The antibody covers a helical face of Tsi6 domain-containing protein from Vibrio. That face is crowded with lysines and acidic residues, with greasy patches between them. Both antibody chains contribute, the heavy chain toward one end of the surface and the light chain toward the other.

Target sequence: MLKNLLVDQIKYTIKLLDDKYKRSGEVIILEYTNMYKEVLASIENDDSNDSVKMKALRLLNLTRGYMESSSDYQQKFLDEMYKTEKLIRSF
Starting antibody, heavy and light chains: VH: QVQLVQSGAEVKKPGSSVKVSCKASGGSKNIKNISWVRQAPGQGLEWMGGINRFYDTLNYAQKFQGRVTITADESTSTAYMELSSLRSEDTAVYYCARPYIVSQGLEFWGQGTLVTVSS VL: DIVMTQSPDSLAVSLGERATINCKSSQSLLSSKYGINYLAWYQQKPGQPPKLLIYWADSLQSGVPDRFSGSGSGTDFTLTISSLQAEDVAVYYCQQHSNGIYTFGQGTKVEIK

Computed backbone of the complex, before any changes:
Amino acid sequence: MLKNLLVDQIKYTIKLLDDKYKRSGEVIILEYTNMYKEVLASIENDDSNDSVKMKALRLLNLTRGYMESSSDYQQKFLDEMYKTEKLIRSF
Amino acid sequence: QVQLVQSGAEVKKPGSSVKVSCKASGGSKNIKNISWVRQAPGQGLEWMGGINRFYDTLNYAQKFQGRVTITADESTSTAYMELSSLRSEDTAVYYCARPYIVSQGLEFWGQGTLVTVSS
Amino acid sequence: DIVMTQSPDSLAVSLGERATINCKSSQSLLSSKYGINYLAWYQQKPGQPPKLLIYWADSLQSGVPDRFSGSGSGTDFTLTISSLQAEDVAVYYCQQHSNGIYTFGQGTKVEIK
């Protein structure tokens, strides 16, 4: 199911964001992590598909935004953030 | 904030069955994902089984396969665990717990239900 | 079936000293697809339900003091309390969830020396 694929991808992206935060301490990484968690919380709470999508749309362009404001080229967490954004656009 | 409230203590005879309820209240009343864990007096934690309707799974620990039945009623936000063919070694505190969706770690726990099996 | 084995069974540590608990699984808990270890740590005090401390082997649960940390991968895992406090006296459990089934270790009792 597409919804299950999105949940699994968000969990994995949260894992990589957690790992990045442990290394960098960057507040922006913590902010991204919390935004990702809010999407999963909305799904867990049985919010309407429209409400879930509204929260998920906030995740779009975070990859681009990070790359424009940072010289850190840690590619794995950025790759997974980008995959999450692609799934949201098809959701 | 989610709170899991379990049914009260029970005293049962060997060979009978017990059905423990677990009601979600406060915060999200979602009962789609619930595990059951027991702990005999002075002993460790023992996972019995769990239901996860997000992934459409129902799993039981091998030790309890055939004796335990886990169900959930979403209309009442209540999960149930029924254990049949009770024996004295089934005397334990029975907990329900709701996994955290991110990690599947057991984040929210009920207060526990003491089931005593004695003749 | 995955067997979870903790060591030691009990541990006495002076206040402010480091406590270390080991957990070994009979099979790897590492997801090759995601790079996640499906291993959690719990604290249980007398008369209370368990409390989740660590998930994914090394991620700290919200509200847990940072003196708790987890490490390890695959089959060998460690919970560390960097500076033991009086309120850390409890039984600690590791738990796996890599195969749709949850399995707890037998527990490790931590006491003040």
């Amino acid at each position: 199911m597409l919804k299950n694929l999105l949940v699994d991808q968000i969990k994995y992206t949260i894992k990589l964001l957690d790992d990045k935060y442990k290394r960098s301490g960057e507040v922006i990484i913590l902010e991204y992590t919390n935004m990702y968690k809010e999407v999963l919380a909305s799904i867990e709470n049985d919010d309407s598909n429209d409400s879930v999508k509204m929260k998920a749309l906030r995740l779009l362009n975070l990859t681009r935004g990070y790359m424009e404001s940072s010289s850190d080229y840690q590619q794995k967490f950025l790759d997974e953030m980008y995959k999450t954004e692609k799934l949201i656009r098809s959701f | 904030q989610v709170q899991l409230v379990q049914s009260g203590a029970e005293v049962k005879k060997p060979g009978s069955s017990v059905k423990v309820s677990c009601k979600a209240s406060g915060g999200s009343k979602n009962i789609k994902n619930i595990s059951w864990v027991r702990q005999a007096p002075g002993q460790g934690l023992e996972w019995m089984g769990g239901i996860n309707r997000f992934y459409d799974t129902l799993n039981y620990a091998q030790k309890f396969q055939g004796r335990v039945t886990i169900t959930a009623d979403e209309s009442t936000s209540t999960a149930y665990m029924e254990l049949s063919s009770l024996r004295s070694e089934d005397t334990a505190v029975y907990y329900c717990a709701r996994p955290y969706i991110v990690s599947q770690g057991l984040e929210f726990w009920g207060q526990g239900t003491l089931v005593t099996v004695s003749s | 079936d995955i067997v979870m084995t903790q060591s030691p069974d009990s541990l006495a540590v002076s206040l402010g000293e480091r406590a270390t608990i080991n957990c070994k699984s009979s099979q790897s808990l590492l997801s090759s697809k995601y790079g996640i270890n499906y291993l959690a740590w719990y604290q249980q005090k007398p008369g209370q339900p368990p409390k989740l401390l660590i998930y994914w082997a090394d991620s700290l649960q919200s509200g847990v003091p940072d003196r708790f940390s987890g490490s390890g991968s695959g089959t060998d895992f460690t919970l560390t309390i960097s500076s033991l406090q009086a309120e850390d006296v409890a039984v600690y459990y590791c738990q796996q969830h890599s195969n749709g089934i949850y399995t707890f270790g037998q527990g490790t009792k931590v006491e003040i020396k």

Residues are numbered sequentially along each chain, not by an antibody scheme. Every structure and every outcome here is computed at the binding interface; none has been measured.

In the starting model, heavy-chain Lys32 forms a salt bridge with target Asp46, and heavy-chain Val102 rests on target Ile14. Light-chain Asp58 pairs with target Lys22, while light-chain Trp56 covers target Ile14 and Lys15.

## Step 1: heavy-chain S28N/Q104A, light-chain Y55W

Heavy-chain Ser28, in CDR-H1, hydrogen-bonds to target Asn45. Gln104, in CDR-H3, only grazes target Lys11. Light-chain Tyr55, a framework residue, hydrogen-bonds to target Asp18.

The complex between the target and the S28N/Q104A/Y55W variant is predicted to bind more tightly than the parent, so it becomes the new parent. Asn28 now makes only slight contact with Asn45, and Ala104 makes none that lasts. Trp55 gives up the Asp18 bond and lies against target Lys15. Its broad ring may help there, but the three changes cannot be separated.

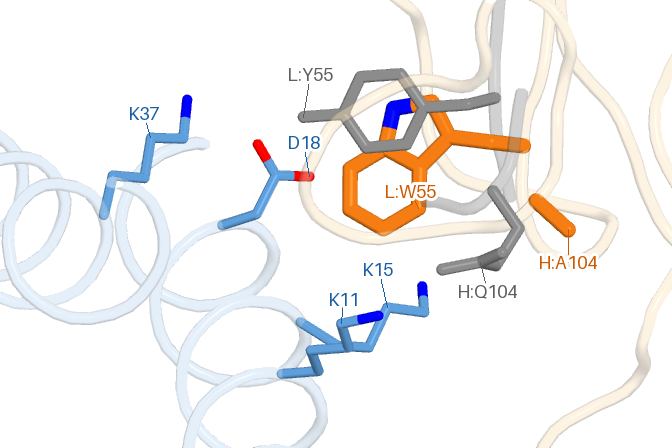
Light-chain Y55W and heavy-chain Q104A near target Lys11, Lys15, Asp18 and Lys37, with the old side chains gray, the new ones orange and the target blue. These views use one predicted model apiece and draw its polar contacts as dashes; the description keeps to bonds found in a majority of the models.

## Step 2: heavy-chain N28H, light-chain D58Q

Heavy-chain Asn28 sits at the edge of target Asn45. Light-chain Asp58, in CDR-L2, forms a salt bridge with target Lys15 and a backbone hydrogen bond to Lys22, though target Asp19 lies uncomfortably close.

The predicted effect of N28H/D58Q on target engagement is a large reduction relative to the parent, which stays in place. The model finds no dependable position for either new residue. Glutamine is neutral, so losing the charge that faces Lys15 is a plausible part of the cause.

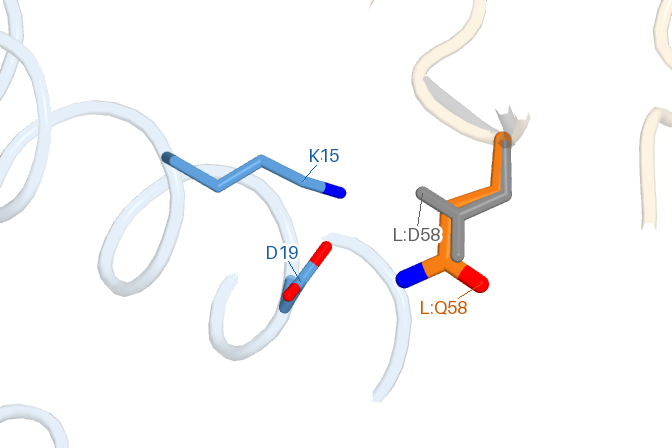
Light-chain D58Q, laid onto the earlier design's pose, near target Lys15 and Asp19.

## Step 3: light-chain Y34F/S59Y/L60I

Light-chain Tyr34, in CDR-L1, lies against target Tyr12 and hydrogen-bonds to it through its own backbone. In CDR-L2, Ser59 hydrogen-bonds to target Lys15, and Leu60 skims Lys22.

Y34F/S59Y/L60I — the predicted call: much worse. The parent is kept. None of the three replacements settles reliably against the target. Tyrosine is far bulkier than serine and may not fit at position 59, but the trial does not isolate that change.

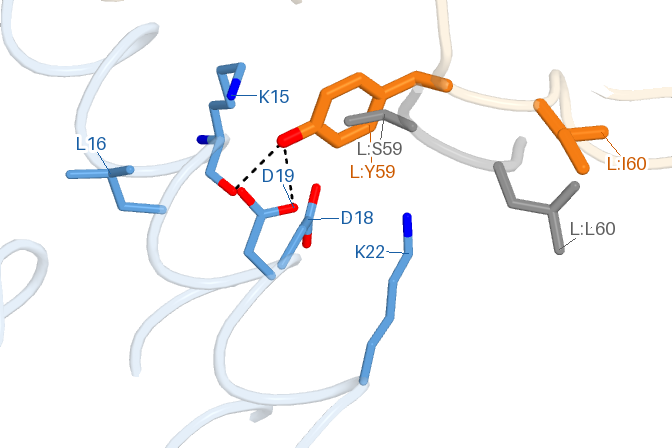
Light-chain S59Y and L60I near target Lys15, Leu16, Asp18, Asp19 and Lys22.

## Step 4: light-chain W55Y/L60R/Y102W

Light-chain Trp55 lies against target Lys15, and Leu60 just reaches Lys22. Tyr102, in CDR-L3, has no steady contact with the target.

Against the parent, W55Y/L60R/Y102W is predicted to leave a poorer binder, and it is not carried forward. Tyr55 recovers the hydrogen bond to Asp18, while Arg60 and Trp102 find no lasting partner. Arg60 brings positive charge toward Lys22, which may be unfavorable; otherwise the contacts do not explain the loss.

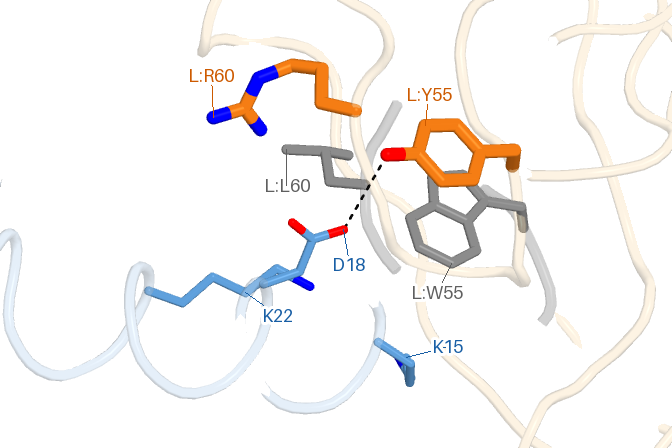
Light-chain W55Y and L60R near target Lys15, Asp18 and Lys22.

## Step 5: heavy-chain K32R, light-chain Y34I/S59K

Heavy-chain Lys32, in CDR-H1, touches target Glu44 and Asp46 and forms a salt bridge with Asp46. Light-chain Tyr34 lies on target Tyr12, and light-chain Ser59 hydrogen-bonds to target Lys15.

For K32R/Y34I/S59K, the model expects binding to fall sharply, so the parent remains. It cannot place the new side chains with confidence. K32R keeps its positive charge, so charge loss is no explanation there. At position 59, a lysine facing Lys15 could add repulsion.

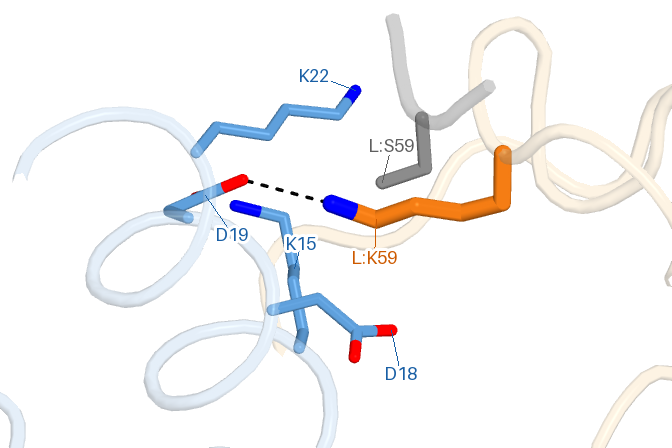
Light-chain S59K near target Lys15, Asp18, Asp19 and Lys22.

## Step 6: heavy-chain N30R/F54E, light-chain Y34K

Heavy-chain Asn30, in CDR-H1, hydrogen-bonds to target Glu44. Phe54, in CDR-H2, fills a greasy spot formed by target Val7 and Ile43. Light-chain Tyr34 again covers target Tyr12.

The complex between the target and the N30R/F54E/Y34K variant is predicted to bind much less tightly than the parent, which stands. No trustworthy arrangement emerges for the changed residues. Putting a charged glutamate where phenylalanine met Val7 and Ile43 is a likely contributor.

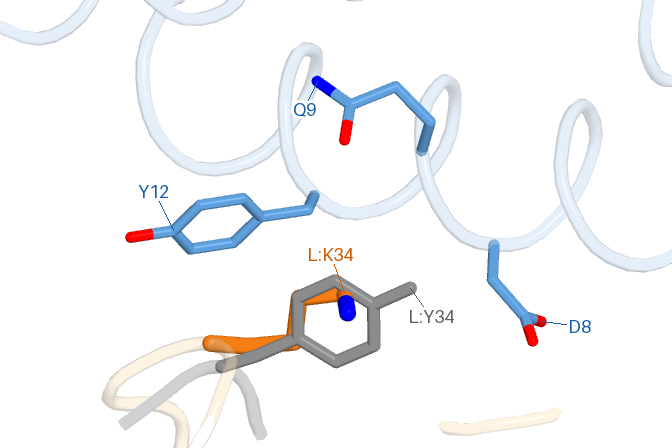
Light-chain Y34K, laid onto the earlier design's pose, near target Asp8, Gln9 and Tyr12.

## Step 7: heavy-chain F54L, light-chain I36K

Heavy-chain Phe54 occupies the same spot against target Val7 and Ile43. Light-chain Ile36, in CDR-L1, leans on target Tyr12.

F54L/I36K is predicted to reduce target engagement strongly relative to the parent, and the parent is retained. Neither new residue has a firm modelled position. Leucine is still greasy but lacks the aromatic ring, and Lys36 brings a charge to a nonpolar contact; either could matter.

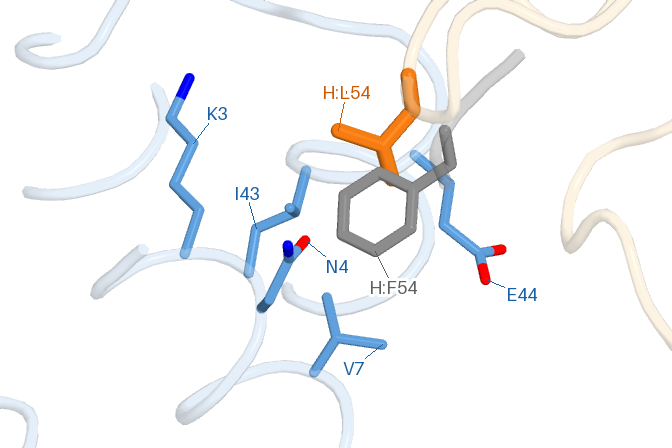
Heavy-chain F54L near target Lys3, Asn4, Val7, Ile43 and Glu44.

## Step 8: heavy-chain F54L, light-chain K33V/D58Q

Phe54 is as before. Light-chain Lys33, in CDR-L1, makes marginal contact with target Leu5, and light-chain Asp58 holds its salt bridge with target Lys15.

F54L/K33V/D58Q — the predicted call: much worse, leaving the parent unchanged. The replacements again lack a credible placement. The loss of the Asp58 charge is one reasonable suspect, but F54L and K33V came with it.

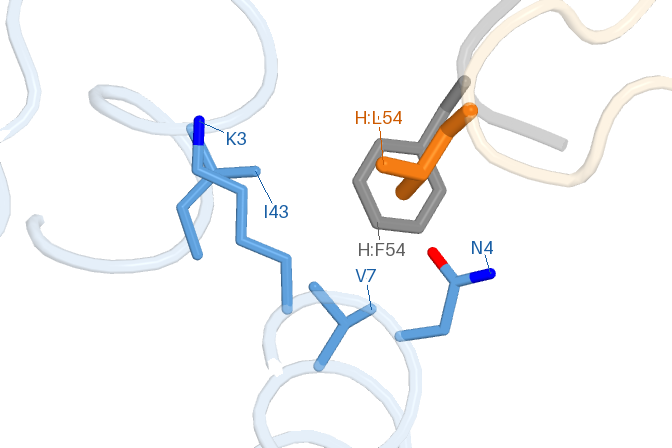
Heavy-chain F54L near target Lys3, Asn4, Val7 and Ile43.

## Step 9: heavy-chain N33R/F54R, light-chain Y34L

Heavy-chain Asn33, in CDR-H1, hydrogen-bonds to target Glu44. Phe54 and light-chain Tyr34 keep their places on Val7 and Ile43, and on Tyr12.

Against the parent, N33R/F54R/Y34L is predicted to give a poorer binder, so it is set aside. Arg54 does find partners: a salt bridge with Glu44 and hydrogen bonds to Asn4 and the backbone of Ile43. Arg33, however, only brushes Glu44, and Leu34 has little hold on Asp8 and Tyr12. The new polar contacts apparently do not repay what is lost.

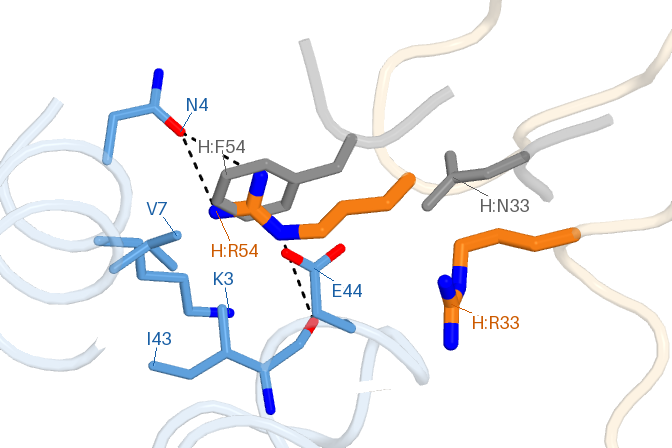
Heavy-chain F54R and N33R near target Lys3, Asn4, Val7, Ile43 and Glu44.

## Step 10: light-chain W55Y/D58S/L60R

Light-chain Trp55 rests on target Lys15, Asp58 forms a salt bridge with the same lysine, and Leu60 lightly meets Lys22.

For W55Y/D58S/L60R, the model expects binding to drop steeply, and the parent holds its place. All three new side chains are left without a reliable pose. Serine cannot supply the negative charge that Asp58 offers Lys15, a likely but unisolated cause.

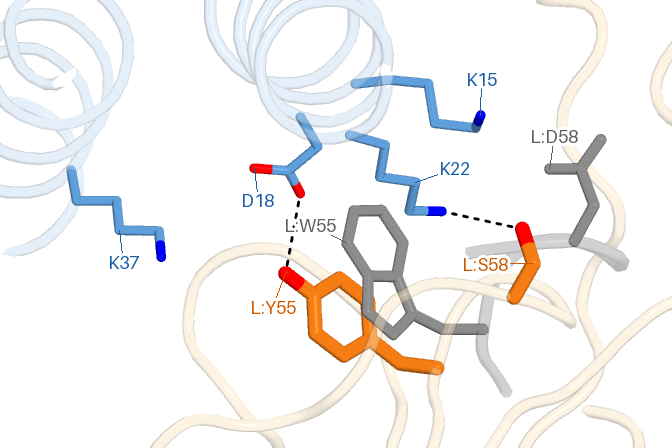
Light-chain D58S and W55Y near target Lys15, Asp18, Lys22 and Lys37.

## Step 11: heavy-chain Y100D/I101L, light-chain Y34N

In CDR-H3, heavy-chain Tyr100 hydrogen-bonds to target Lys37, and Ile101 nestles against Leu40, Ala41 and Glu44. Light-chain Tyr34 covers target Tyr12.

The complex between the target and the Y100D/I101L/Y34N variant is predicted to bind far less tightly than the parent, which is kept. The model offers no secure contacts for the new residues. Asp100 could in principle attract Lys37, but it lacks tyrosine's aromatic surface, as Asn34 does; that shared loss may count.

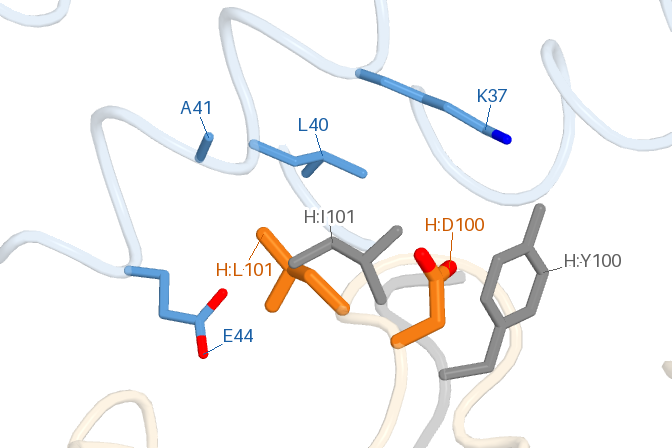
Heavy-chain I101L and Y100D near target Lys37, Leu40, Ala41 and Glu44.

## Step 12: heavy-chain R53K, light-chain W55Y/H97S

Heavy-chain Arg53, in CDR-H2, and light-chain His97, in CDR-L3, have no steady target contact. Light-chain Trp55 lies against target Lys15.

The predicted effect of R53K/W55Y/H97S on target engagement is a large improvement relative to the parent, and this variant takes over as parent. The antibody shifts on the surface. Tyr55 now touches and hydrogen-bonds to both Asp18 and Lys37, while heavy-chain Asn33 bonds to Asn45 and the backbone of Glu44. Tyrosine's polar hydroxyl suits the charged pair, but W55Y also appeared in two weaker combinations, so its benefit seems to depend on context.

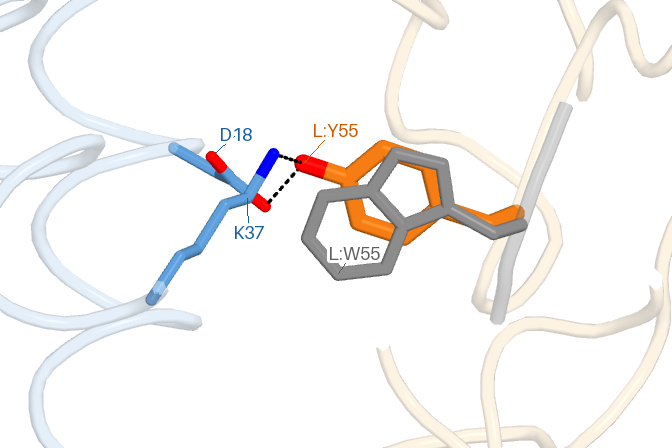
Light-chain W55Y near target Asp18 and Lys37, with the old binder laid onto the new pose.

## Step 13: heavy-chain Y100F/S103D

In the shifted pose, heavy-chain Tyr100 lies on target Ala41, having lost its bond to Lys37. Ser103, also in CDR-H3, has a faint contact with target Lys11.

Y100F/S103D — the predicted call: better. It becomes the parent. Phe100 now reaches Lys37 and Glu38 as well as Ala41, while Asp103 makes no steady contact. Phenylalanine keeps the ring and drops a hydroxyl that was no longer bonded to the target, which may suit this spot.

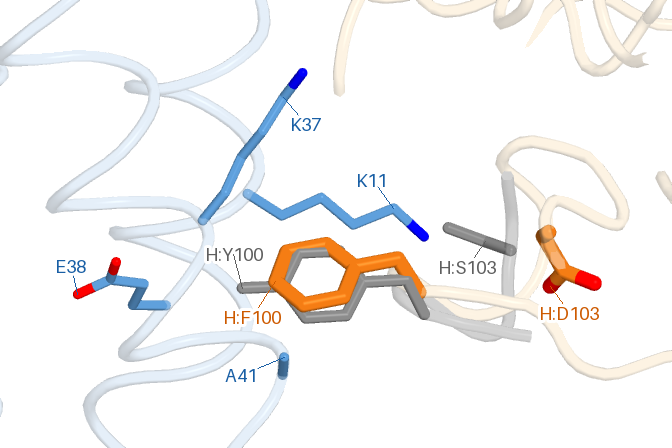
Heavy-chain Y100F and S103D near target Lys11, Lys37, Glu38 and Ala41.

## Step 14: heavy-chain F100G/I101K, light-chain I36T

Heavy-chain Phe100 covers target Lys37, Glu38 and Ala41; Ile101 beside it meets Lys37, Leu40 and Ala41. Light-chain Ile36 sits against target Lys11 and Lys15.

Against the parent, F100G/I101K/I36T is predicted to leave a much poorer binder, and the parent survives. The new residues have no convincing modelled contacts. All three changes remove nonpolar surface, and Lys101 also brings a positive charge near Lys37, so a weaker greasy contact is the likely theme.

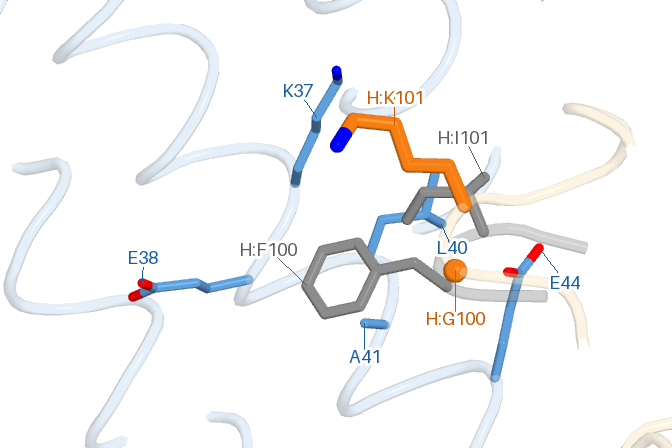
Heavy-chain I101K and F100G, laid onto the earlier design's pose, near target Lys37, Glu38, Leu40, Ala41 and Glu44.

## Step 15: heavy-chain N33L, light-chain D58R/S59P

Heavy-chain Asn33 hydrogen-bonds to target Asn45 and the backbone of Glu44. Light-chain Asp58 pairs with target Lys15, and light-chain Ser59 hydrogen-bonds to target Asp18.

For N33L/D58R/S59P, the model expects binding to fall sharply, so the parent is not replaced. Arg58 gains salt bridges with Asp18 and Asp19 but sits near Lys22, a like charge. Leu33 and Pro59 cannot replace the lost side-chain hydrogen bonds, which may outweigh the gain.

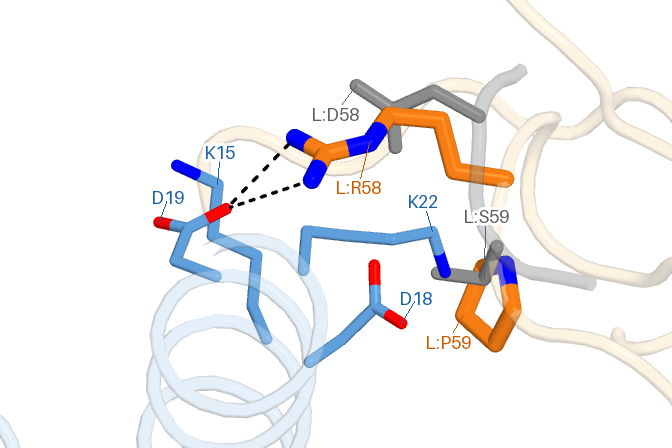
Light-chain D58R and S59P near target Lys15, Asp18, Asp19 and Lys22.

## The design that stands

The best design is the one from step 13, predicted to bind far better than the starting antibody. It carries heavy-chain S28N/R53K/Y100F/S103D/Q104A and light-chain H97S, with light-chain position 55 back to its original tyrosine.

Final antibody, heavy and light chains: VH: QVQLVQSGAEVKKPGSSVKVSCKASGGNKNIKNISWVRQAPGQGLEWMGGINKFYDTLNYAQKFQGRVTITADESTSTAYMELSSLRSEDTAVYYCARPFIVDAGLEFWGQGTLVTVSS VL: DIVMTQSPDSLAVSLGERATINCKSSQSLLSSKYGINYLAWYQQKPGQPPKLLIYWADSLQSGVPDRFSGSGSGTDFTLTISSLQAEDVAVYYCQQSSNGIYTFGQGTKVEIK

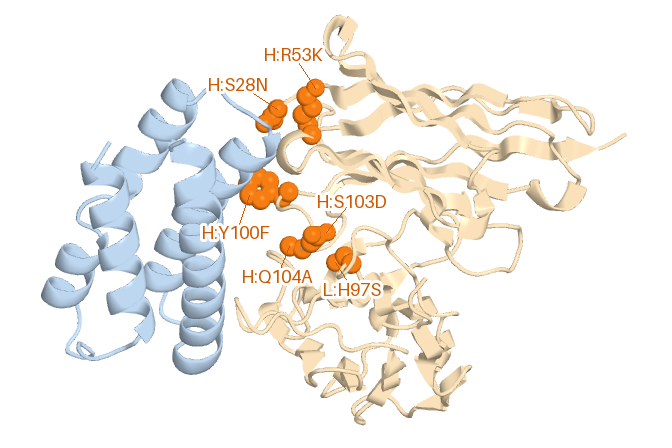
The whole final complex, with the target pale blue, the binder pale orange and the side chains that differ from the start shown as orange spheres.

## What this target wants from a binder

The predictions favor aromatic or greasy side chains where the heavy chain meets the target's nonpolar patches. Phe54 serves Val7 and Ile43; leucine, glutamate and arginine there all came in weaker combinations. Position 100 favors an aromatic ring, and Ile101 is best left alone on present evidence. Heavy-chain Asn33 suits the polar edge at Glu44 and Asn45.

On the light chain, the predictions favor keeping Tyr34 near Asp8, Lys11 and Tyr12, Ile36 against Lys11 and Lys15, and a negative charge at position 58 facing Lys15. Ser59 appears to suit Asp18 as a small polar residue. Tyr55 can join Asp18 and Lys37, though its value depends on the surrounding pose.

What to avoid is swapping those greasy contacts for charge, or removing the Asp58 charge. These changes were tried in groups, so each lesson is a leaning, not an isolated effect.